# Side-chain replacements in a minibinder against a Bacillus phage head-tail adaptor

## The starting interface

The starting design was an 89-residue helical minibinder that lay against its target, a phage head-tail adaptor from Bacillus, mainly through helices 1 and 4. All structures, and all judgements of whether binding rose, fell or held steady, were computed rather than measured.

Target sequence: MAIERHRKTYNDGFVSVIEKKTIRNATKKVIGYENVEIIKLRFAELSCREMDMQLVNSVGKQLDRKIETLYAPIFKRKDVDNLTLKLRGVSYSIIKADRFQNSMYFYLQKVGGLDDTERTD

Starting binder sequence: SEEEYEEGLSDMDEMFENTLASMDTEEEREIFRKLYKRLRKAAEELDEEELKKTMAEFKKEHPEVDERYRAGIDYLYYQIFAFIKRMNQ

In silico complex, binder last:
């Protein structure tokens, strides 16, 4: 068997990490914003465990996806509240991001999820 | 800013070392060091065309190393690509 049993594979696709940057005019007034892809990572999808869901629910959020990527050092200096992850055509906000060794774990909620009251009939 | 430039290069070096440490053989490590020397220069010079050329040549020349360490190699490529875009704004 030629398969490397201990090497993690991130073969579920690419996730784009997008930072929302505010655009200001010369007088510092907000005139808009642009979304900038700061990095693209291969990812592996992980199962959402019940403990994960309970933790996320305790802060009023919904866990829609959990993914793993390689550690990206740029995350040392980024506020996850300003980041959006896009994968398979869907955008997600980051509930929580954890580092373990050379990996990152992202707990994701769809942007504009079920908390939008204007969606109720 | 020069601080963002230095931080970006430092982040690249950290990722390079992490990927290098994951490799199984000294032959693979030497191939990857050679790749990174060119990638690092492209990053330092903010040269997007050299980045793309270097990666295309590497994937053609060393397809087995690329496949085995794809996550780390792809991450470095996109990290440097994003860095160059950011620094040219």

On binder helix 1, E7 and D11 formed salt bridges with target R77, and E14 with target K76. D11 and E14 also rested on target P73, and M15 on target L70. Further along the binder, S22 made a backbone hydrogen bond with target R7, and the loop residue D24 paired with the same arginine.

On binder helix 4, Y69 lay against target R7, A71 against target Y10 and L70, and Y75 against target I39, L41, A72 and P73. Binder D74 formed a salt bridge with target R42, which also touched the like-charged binder R70. Binder Y78 covered target F14 and K40, and Q79 met target I39.

## Helix 1 and the following loop

The interface after the binder replacement M15→Y was predicted to be less stable than in the starting design. The tyrosine kept the methionine's contact with target L70 and added P73. Elsewhere, binder A71 reached target R42, while S22 lost its hydrogen bond to target R7. A rigid ring may have fitted less easily than the flexible methionine despite touching more of the target, and M15 was retained.

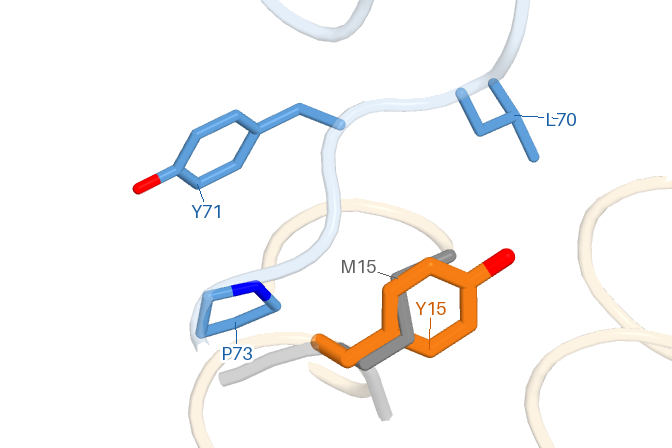
Binder M15→Y beside target L70, Y71 and P73, with the old side chain in gray, the new one in orange and the target's residues in blue. These views use one predicted model apiece and draw its polar contacts as dashes; only those that persist from model to model count as bonds in the text.

Compared with the starting design, D24→R was computed to be positive for binding, and this mutant became the best design so far. The salt bridge to target R7 disappeared, and the new arginine found no lasting partner. The binder shifted: S22 and Y69 also left target R7, M15 moved from target L70 to P73, and Y75 gained target L70. No direct contact of R24 explained the gain, which may have come from the altered pose or from longer-range effects of the reversed charge.

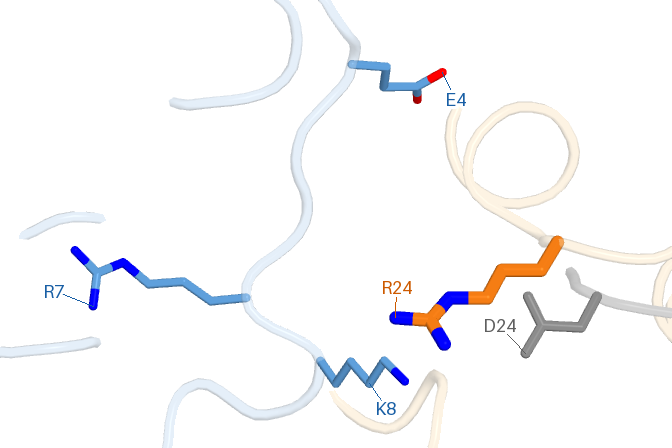
Binder D24→R with target E4, R7 and K8.

The R24→Y mutant was expected to lose affinity relative to the best design so far. Where the arginine had held no stable contact, the tyrosine only grazed target R5. The pose moved again, taking binder M15 off target P73 and binder Y75 from target L70 to I39. Position 24 thus seemed to act indirectly, perhaps through its charge or through how the helices were seated, and R24 was kept.

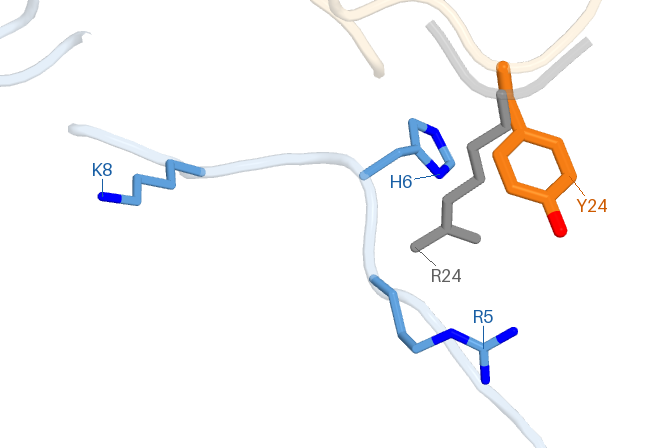
Binder R24→Y with target R5, H6 and K8.

## Helix 4 around target R42

Between D74→L and the best design so far, the predicted binding advantage lay heavily with the latter. The aspartate had packed against target R42 and formed a salt bridge with it, whereas the leucine merely brushed target F14 and R42. Binder Y75 gained target I39 and P73, but M15 lost target P73, and binder N18 lost a hydrogen bond it had by then formed with target N102. Removing the counter-charge to R42 was probably costly, especially with the positive binder R70 nearby.

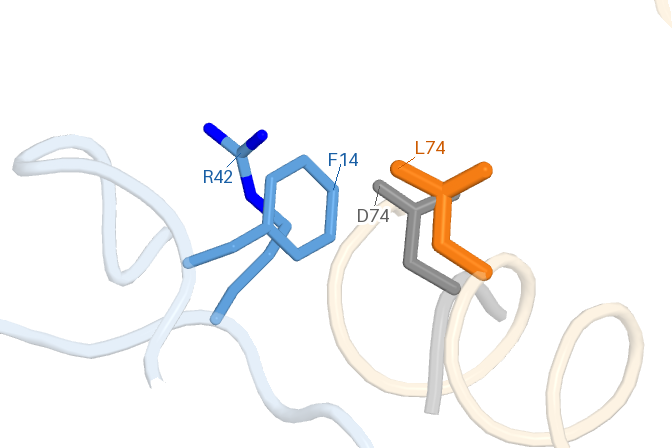
Binder D74→L with target F14 and R42.

R70→N was modelled as a likely poorer binder than the best design so far and was not adopted. The asparagine removed the like-charge pairing with target R42, still packed against that residue and added a hydrogen bond to target N11. These apparently favorable changes did not account for the result. The cost may have lain in the accompanying shift of pose, in which binder M15 regained target L70 and N18 lost its hydrogen bond to target N102.

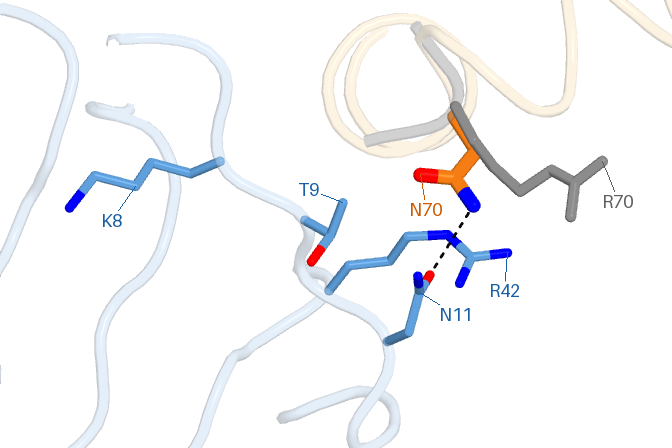
Binder R70→N with target K8, T9, N11 and R42.

After D74→E, the modelled interface was much less stable than that of the best design so far. The glutamate preserved the salt bridge with target R42 but packed against target F14 instead. The binder moved, bringing its R68 against the like-charged target R7 and its Y75 onto target I39. Together with the leucine mutant, this suggested that the site needed both a negative charge and the short reach of aspartate, so D74 stayed.

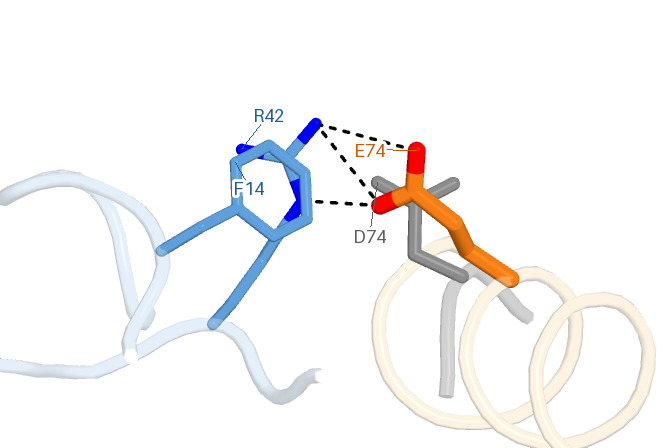
Binder D74→E with target F14 and R42.

## Along helix 1

D11→L was computed to be strongly negative for binding against the best design so far, and was discarded. The leucine kept the contact with target P73 and spread onto I74 and R77, but could not form the aspartate's salt bridge with R77. The pose changed, and binder N18 lost both its packing and its hydrogen bond with target N102. The added nonpolar contact apparently did not offset the lost charge pair and the displacement of the binder.

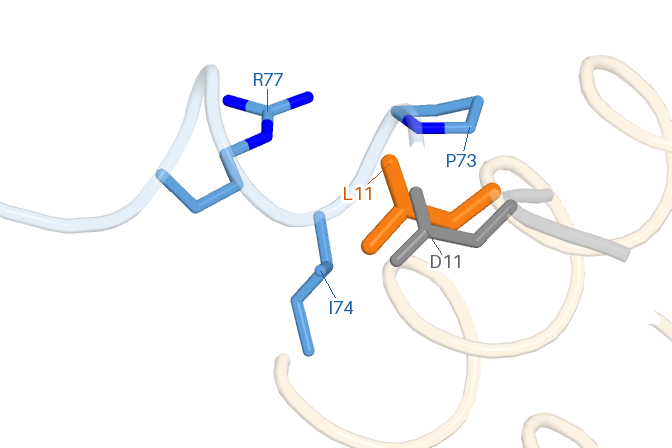
Binder D11→L with target P73, I74 and R77.

The S22→A mutant was predicted to keep about the affinity of the best design so far. Binder S22 had lost its hold on target R7 when D24→R was introduced, and the alanine likewise had no persistent contact. The hydroxyl therefore appeared dispensable for binding, but its removal brought no benefit and was not carried forward.

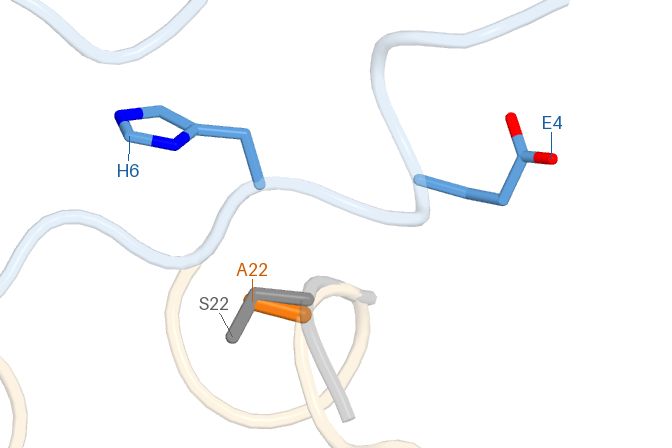
Binder S22→A with target E4 and H6.

For D11→N, the computed binding comparison favored the best design so far, which was retained. Asparagine, close to aspartate in size but uncharged, still rested on target P73 and lost the salt bridge with target R77. No other contact changed, which pointed to a contribution from the charge in this version of the binder. The penalty was smaller than with leucine, perhaps because the pose was undisturbed.

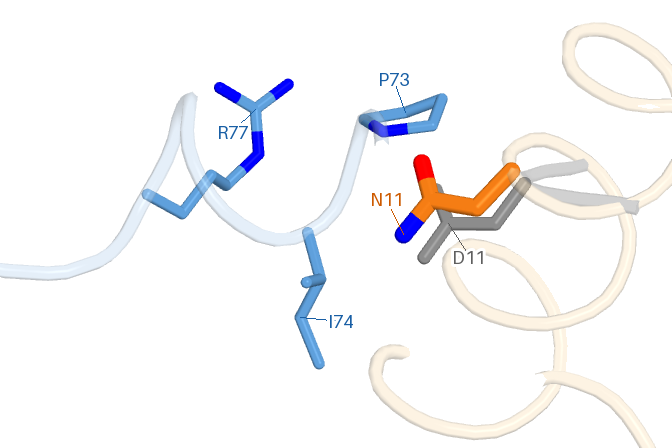
Binder D11→N with target P73, I74 and R77.

## Helix 4 along the target strand

Y75→N was predicted to give a far better binder than the best design so far, and took its place. The tyrosine had lain against target L41 and L70. The much smaller asparagine kept L41 and formed a hydrogen bond to the backbone of target R42. As the binder resettled, M15 reached target I39 and D74 reached target F14, although N18 lost its hydrogen bond to target N102. Exchanging a bulky ring for a short amide plausibly let helix 4 sit more snugly on the strand while satisfying a polar backbone group.

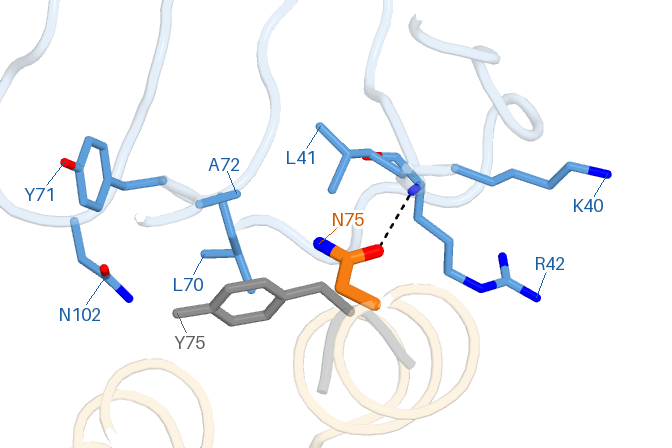
Binder Y75→N with target K40, L41, R42, L70, Y71, A72 and N102.

With A82→F added, the interface was predicted to be more stable still, and this mutant became the best design so far. The alanine had scarcely reached target E37 and I38, whereas the phenylalanine lay across E37, I38, I39 and K40. The larger side chain probably buried a stretch of the strand that had been left uncovered. Even charged residues such as glutamate and lysine offer nonpolar methylene groups for this kind of packing.

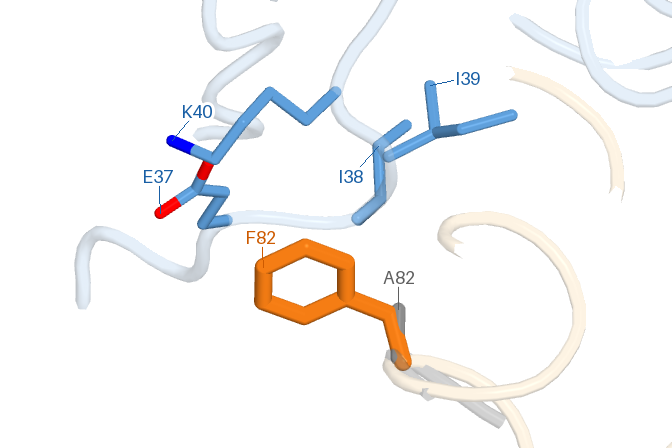
Binder A82→F with target E37, I38, I39 and K40.

Against this design, the computed effect of N75→K on binding was strongly negative, and N75 was kept. The mutant could not be placed reliably on the target, so no contacts could be assigned to the lysine. A long, charged side chain presumably could not reproduce the asparagine's fit against target L41 and the R42 backbone. It would also have brought positive charge near target K40 and R42.

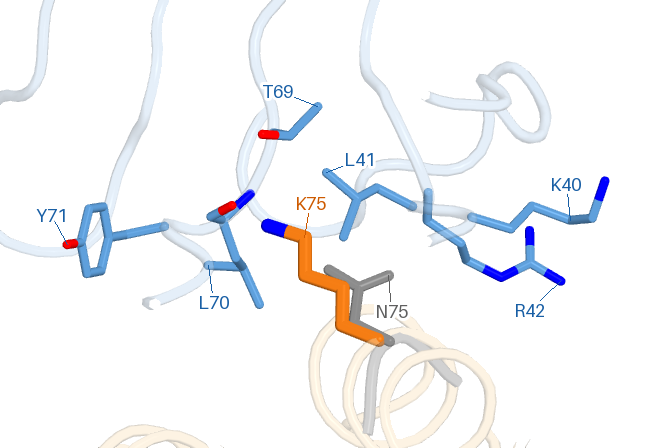
Binder N75→K, laid onto the earlier design's pose, with target K40, L41, R42, T69, L70 and Y71.

The F82→I mutant was expected to retain roughly the affinity of the best design so far. The isoleucine covered the same target stretch, E37 to K40. Binder Q79 lost target I39, while binder R86 gave up a hydrogen bond to the backbone of target I38 and approached the like-charged target K21, with no evident net cost. An aromatic ring therefore seemed unnecessary at position 82, although F82 remained in the design.

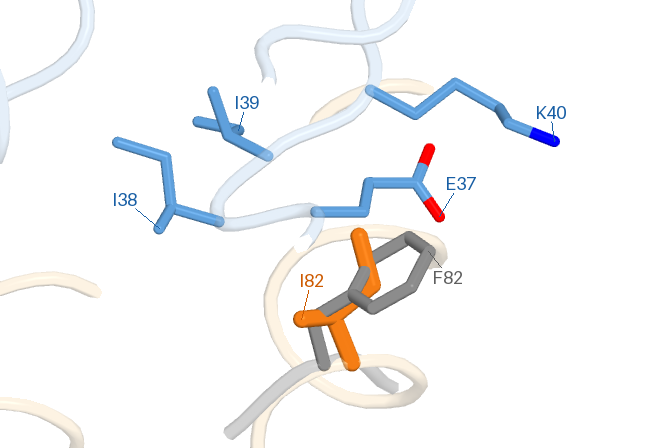
Binder F82→I with target E37, I38, I39 and K40.

## The acidic face of helix 1 and the end of helix 4

E7→D and the best design so far tied in predicted binding, and E7 was left in place. The shorter aspartate maintained both the packing and the salt bridge with target R77. Unlike position 74, this site accepted either acid, possibly because a charge pair near the end of the helix had more room to adjust.

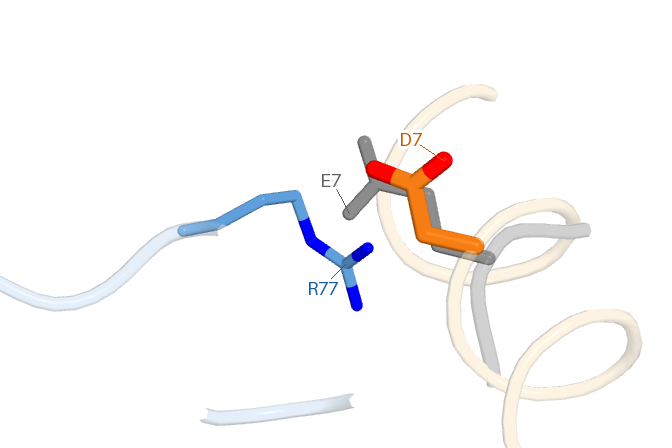
Binder E7→D with target R77.

F82→L was modelled as on par with the best design so far and was not taken up. The leucine touched target E37 and I39 but, unlike the phenylalanine, not I38 or K40, and binder Q79 again lost target I39. The similar results for phenylalanine, isoleucine and leucine suggested that hydrophobic bulk beyond that of alanine mattered more than exact shape.

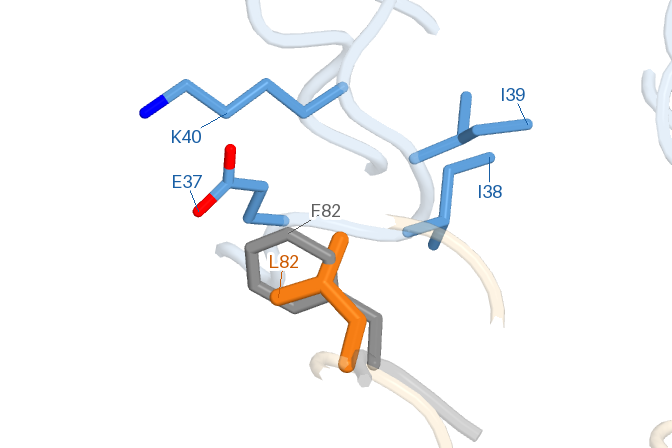
Binder F82→L with target E37, I38, I39 and K40.

The interface after E6→R was computed to be about as stable as before. Neither the glutamate nor the arginine engaged the target in a sustained way, which probably explained why even a charge reversal was tolerated. The design kept E6.

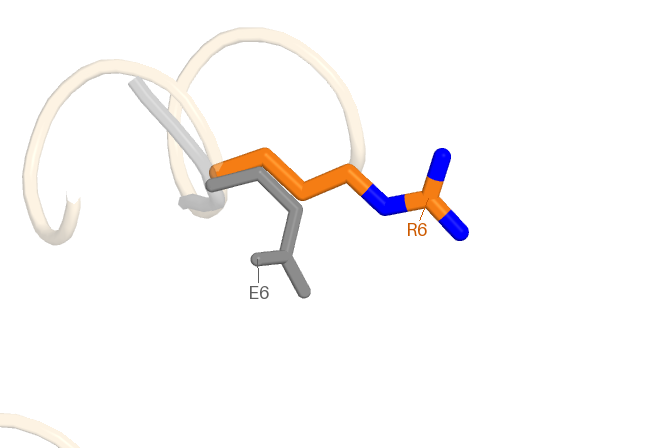
Binder E6→R, with no target residue near enough to be drawn.

Relative to the best design so far, the computed effect of Q79→V on binding was flat. The glutamine had rested against target I39, which the shorter, branched valine only skimmed. This contact seemed to contribute little, consistent with its harmless loss in the F82→I and F82→L mutants. Q79 was retained.

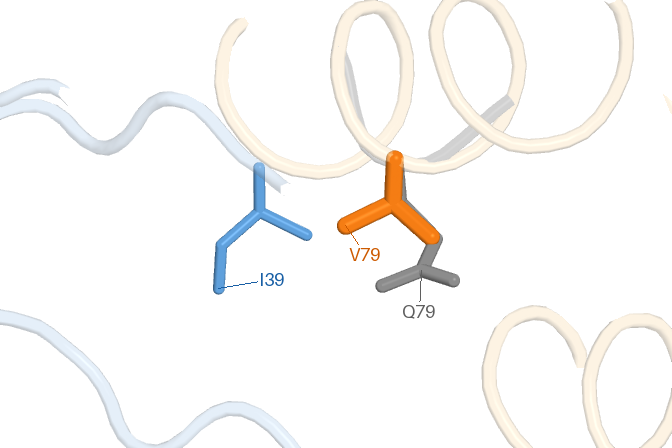
Binder Q79→V with target I39.

The E14→Q mutant was predicted to match the affinity of the best design so far and did not replace it. The glutamine stayed on target P73 but gave up the salt bridge with target K76. That charge pair apparently added little, as is common for salt bridges that compete with surrounding water.

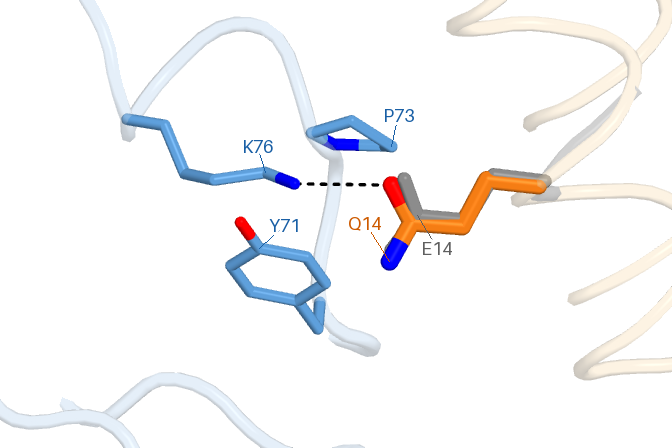
Binder E14→Q with target Y71, P73 and K76.

D11→N, now made in the design carrying N75 and F82, tied with the best design so far in predicted binding and was not adopted. As before, the asparagine kept target P73 and lost the salt bridge with target R77, and this time binder E7 also stopped packing against R77. The local contacts did not explain why the earlier penalty had gone. One possibility was that a better-seated helix 4 made the complex less dependent on this charge pair.

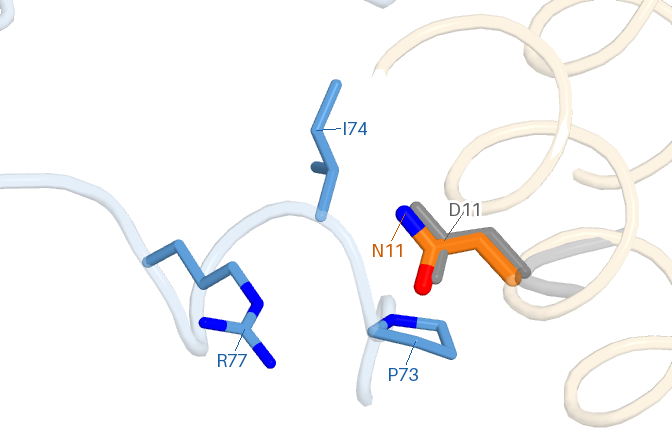
Binder D11→N with target P73, I74 and R77.

## The complete interface

The best design overall carried D24→R, Y75→N and A82→F. It was predicted to bind far better than the starting design, and its interface was modelled with confidence.

Final binder sequence: SEEEYEEGLSDMDEMFENTLASMRTEEEREIFRKLYKRLRKAAEELDEEELKKTMAEFKKEHPEVDERYRAGIDNLYYQIFFFIKRMNQ

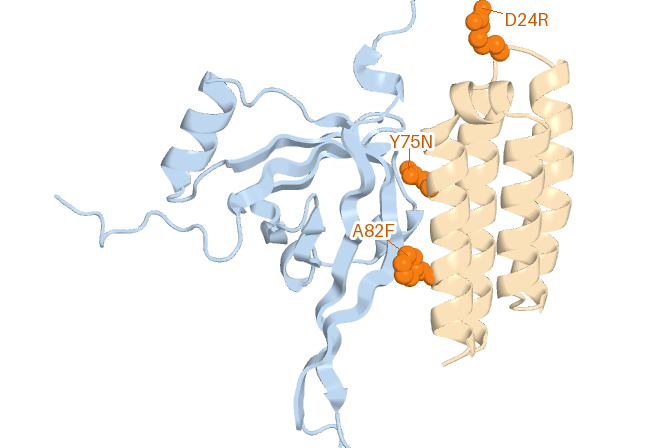
The whole final complex, with the target in pale blue, the binder in pale orange and the side chains that differ from the start as orange spheres.

The predictions favored a binder whose helix 4 fitted closely along the target strand from E37 to R42. Binder position 74 called for aspartate opposite target R42, and position 75 for a short polar side chain, asparagine, able to hydrogen-bond to the target backbone. Position 82 did best with a sizeable hydrophobic residue, whether phenylalanine, isoleucine or leucine. Arginine was preferred to asparagine at 70 despite the neighboring positive charge, and binder A71 and Y78 supplied further packing but were never varied.

On helix 1, the predictions favored methionine over tyrosine at 15, and aspartate at 11 facing target P73 and R77, although asparagine served equally there once N75 and F82 were present. In the loop, arginine was preferred at 24 even without a stable contact. Binder positions 6, 7, 14, 22 and 79 tolerated the replacements tried. The choices most clearly to avoid for predicted binding were leucine in place of the aspartate at 11 or 74, the longer glutamate at 74, and a bulky tyrosine or a long, positive lysine at 75.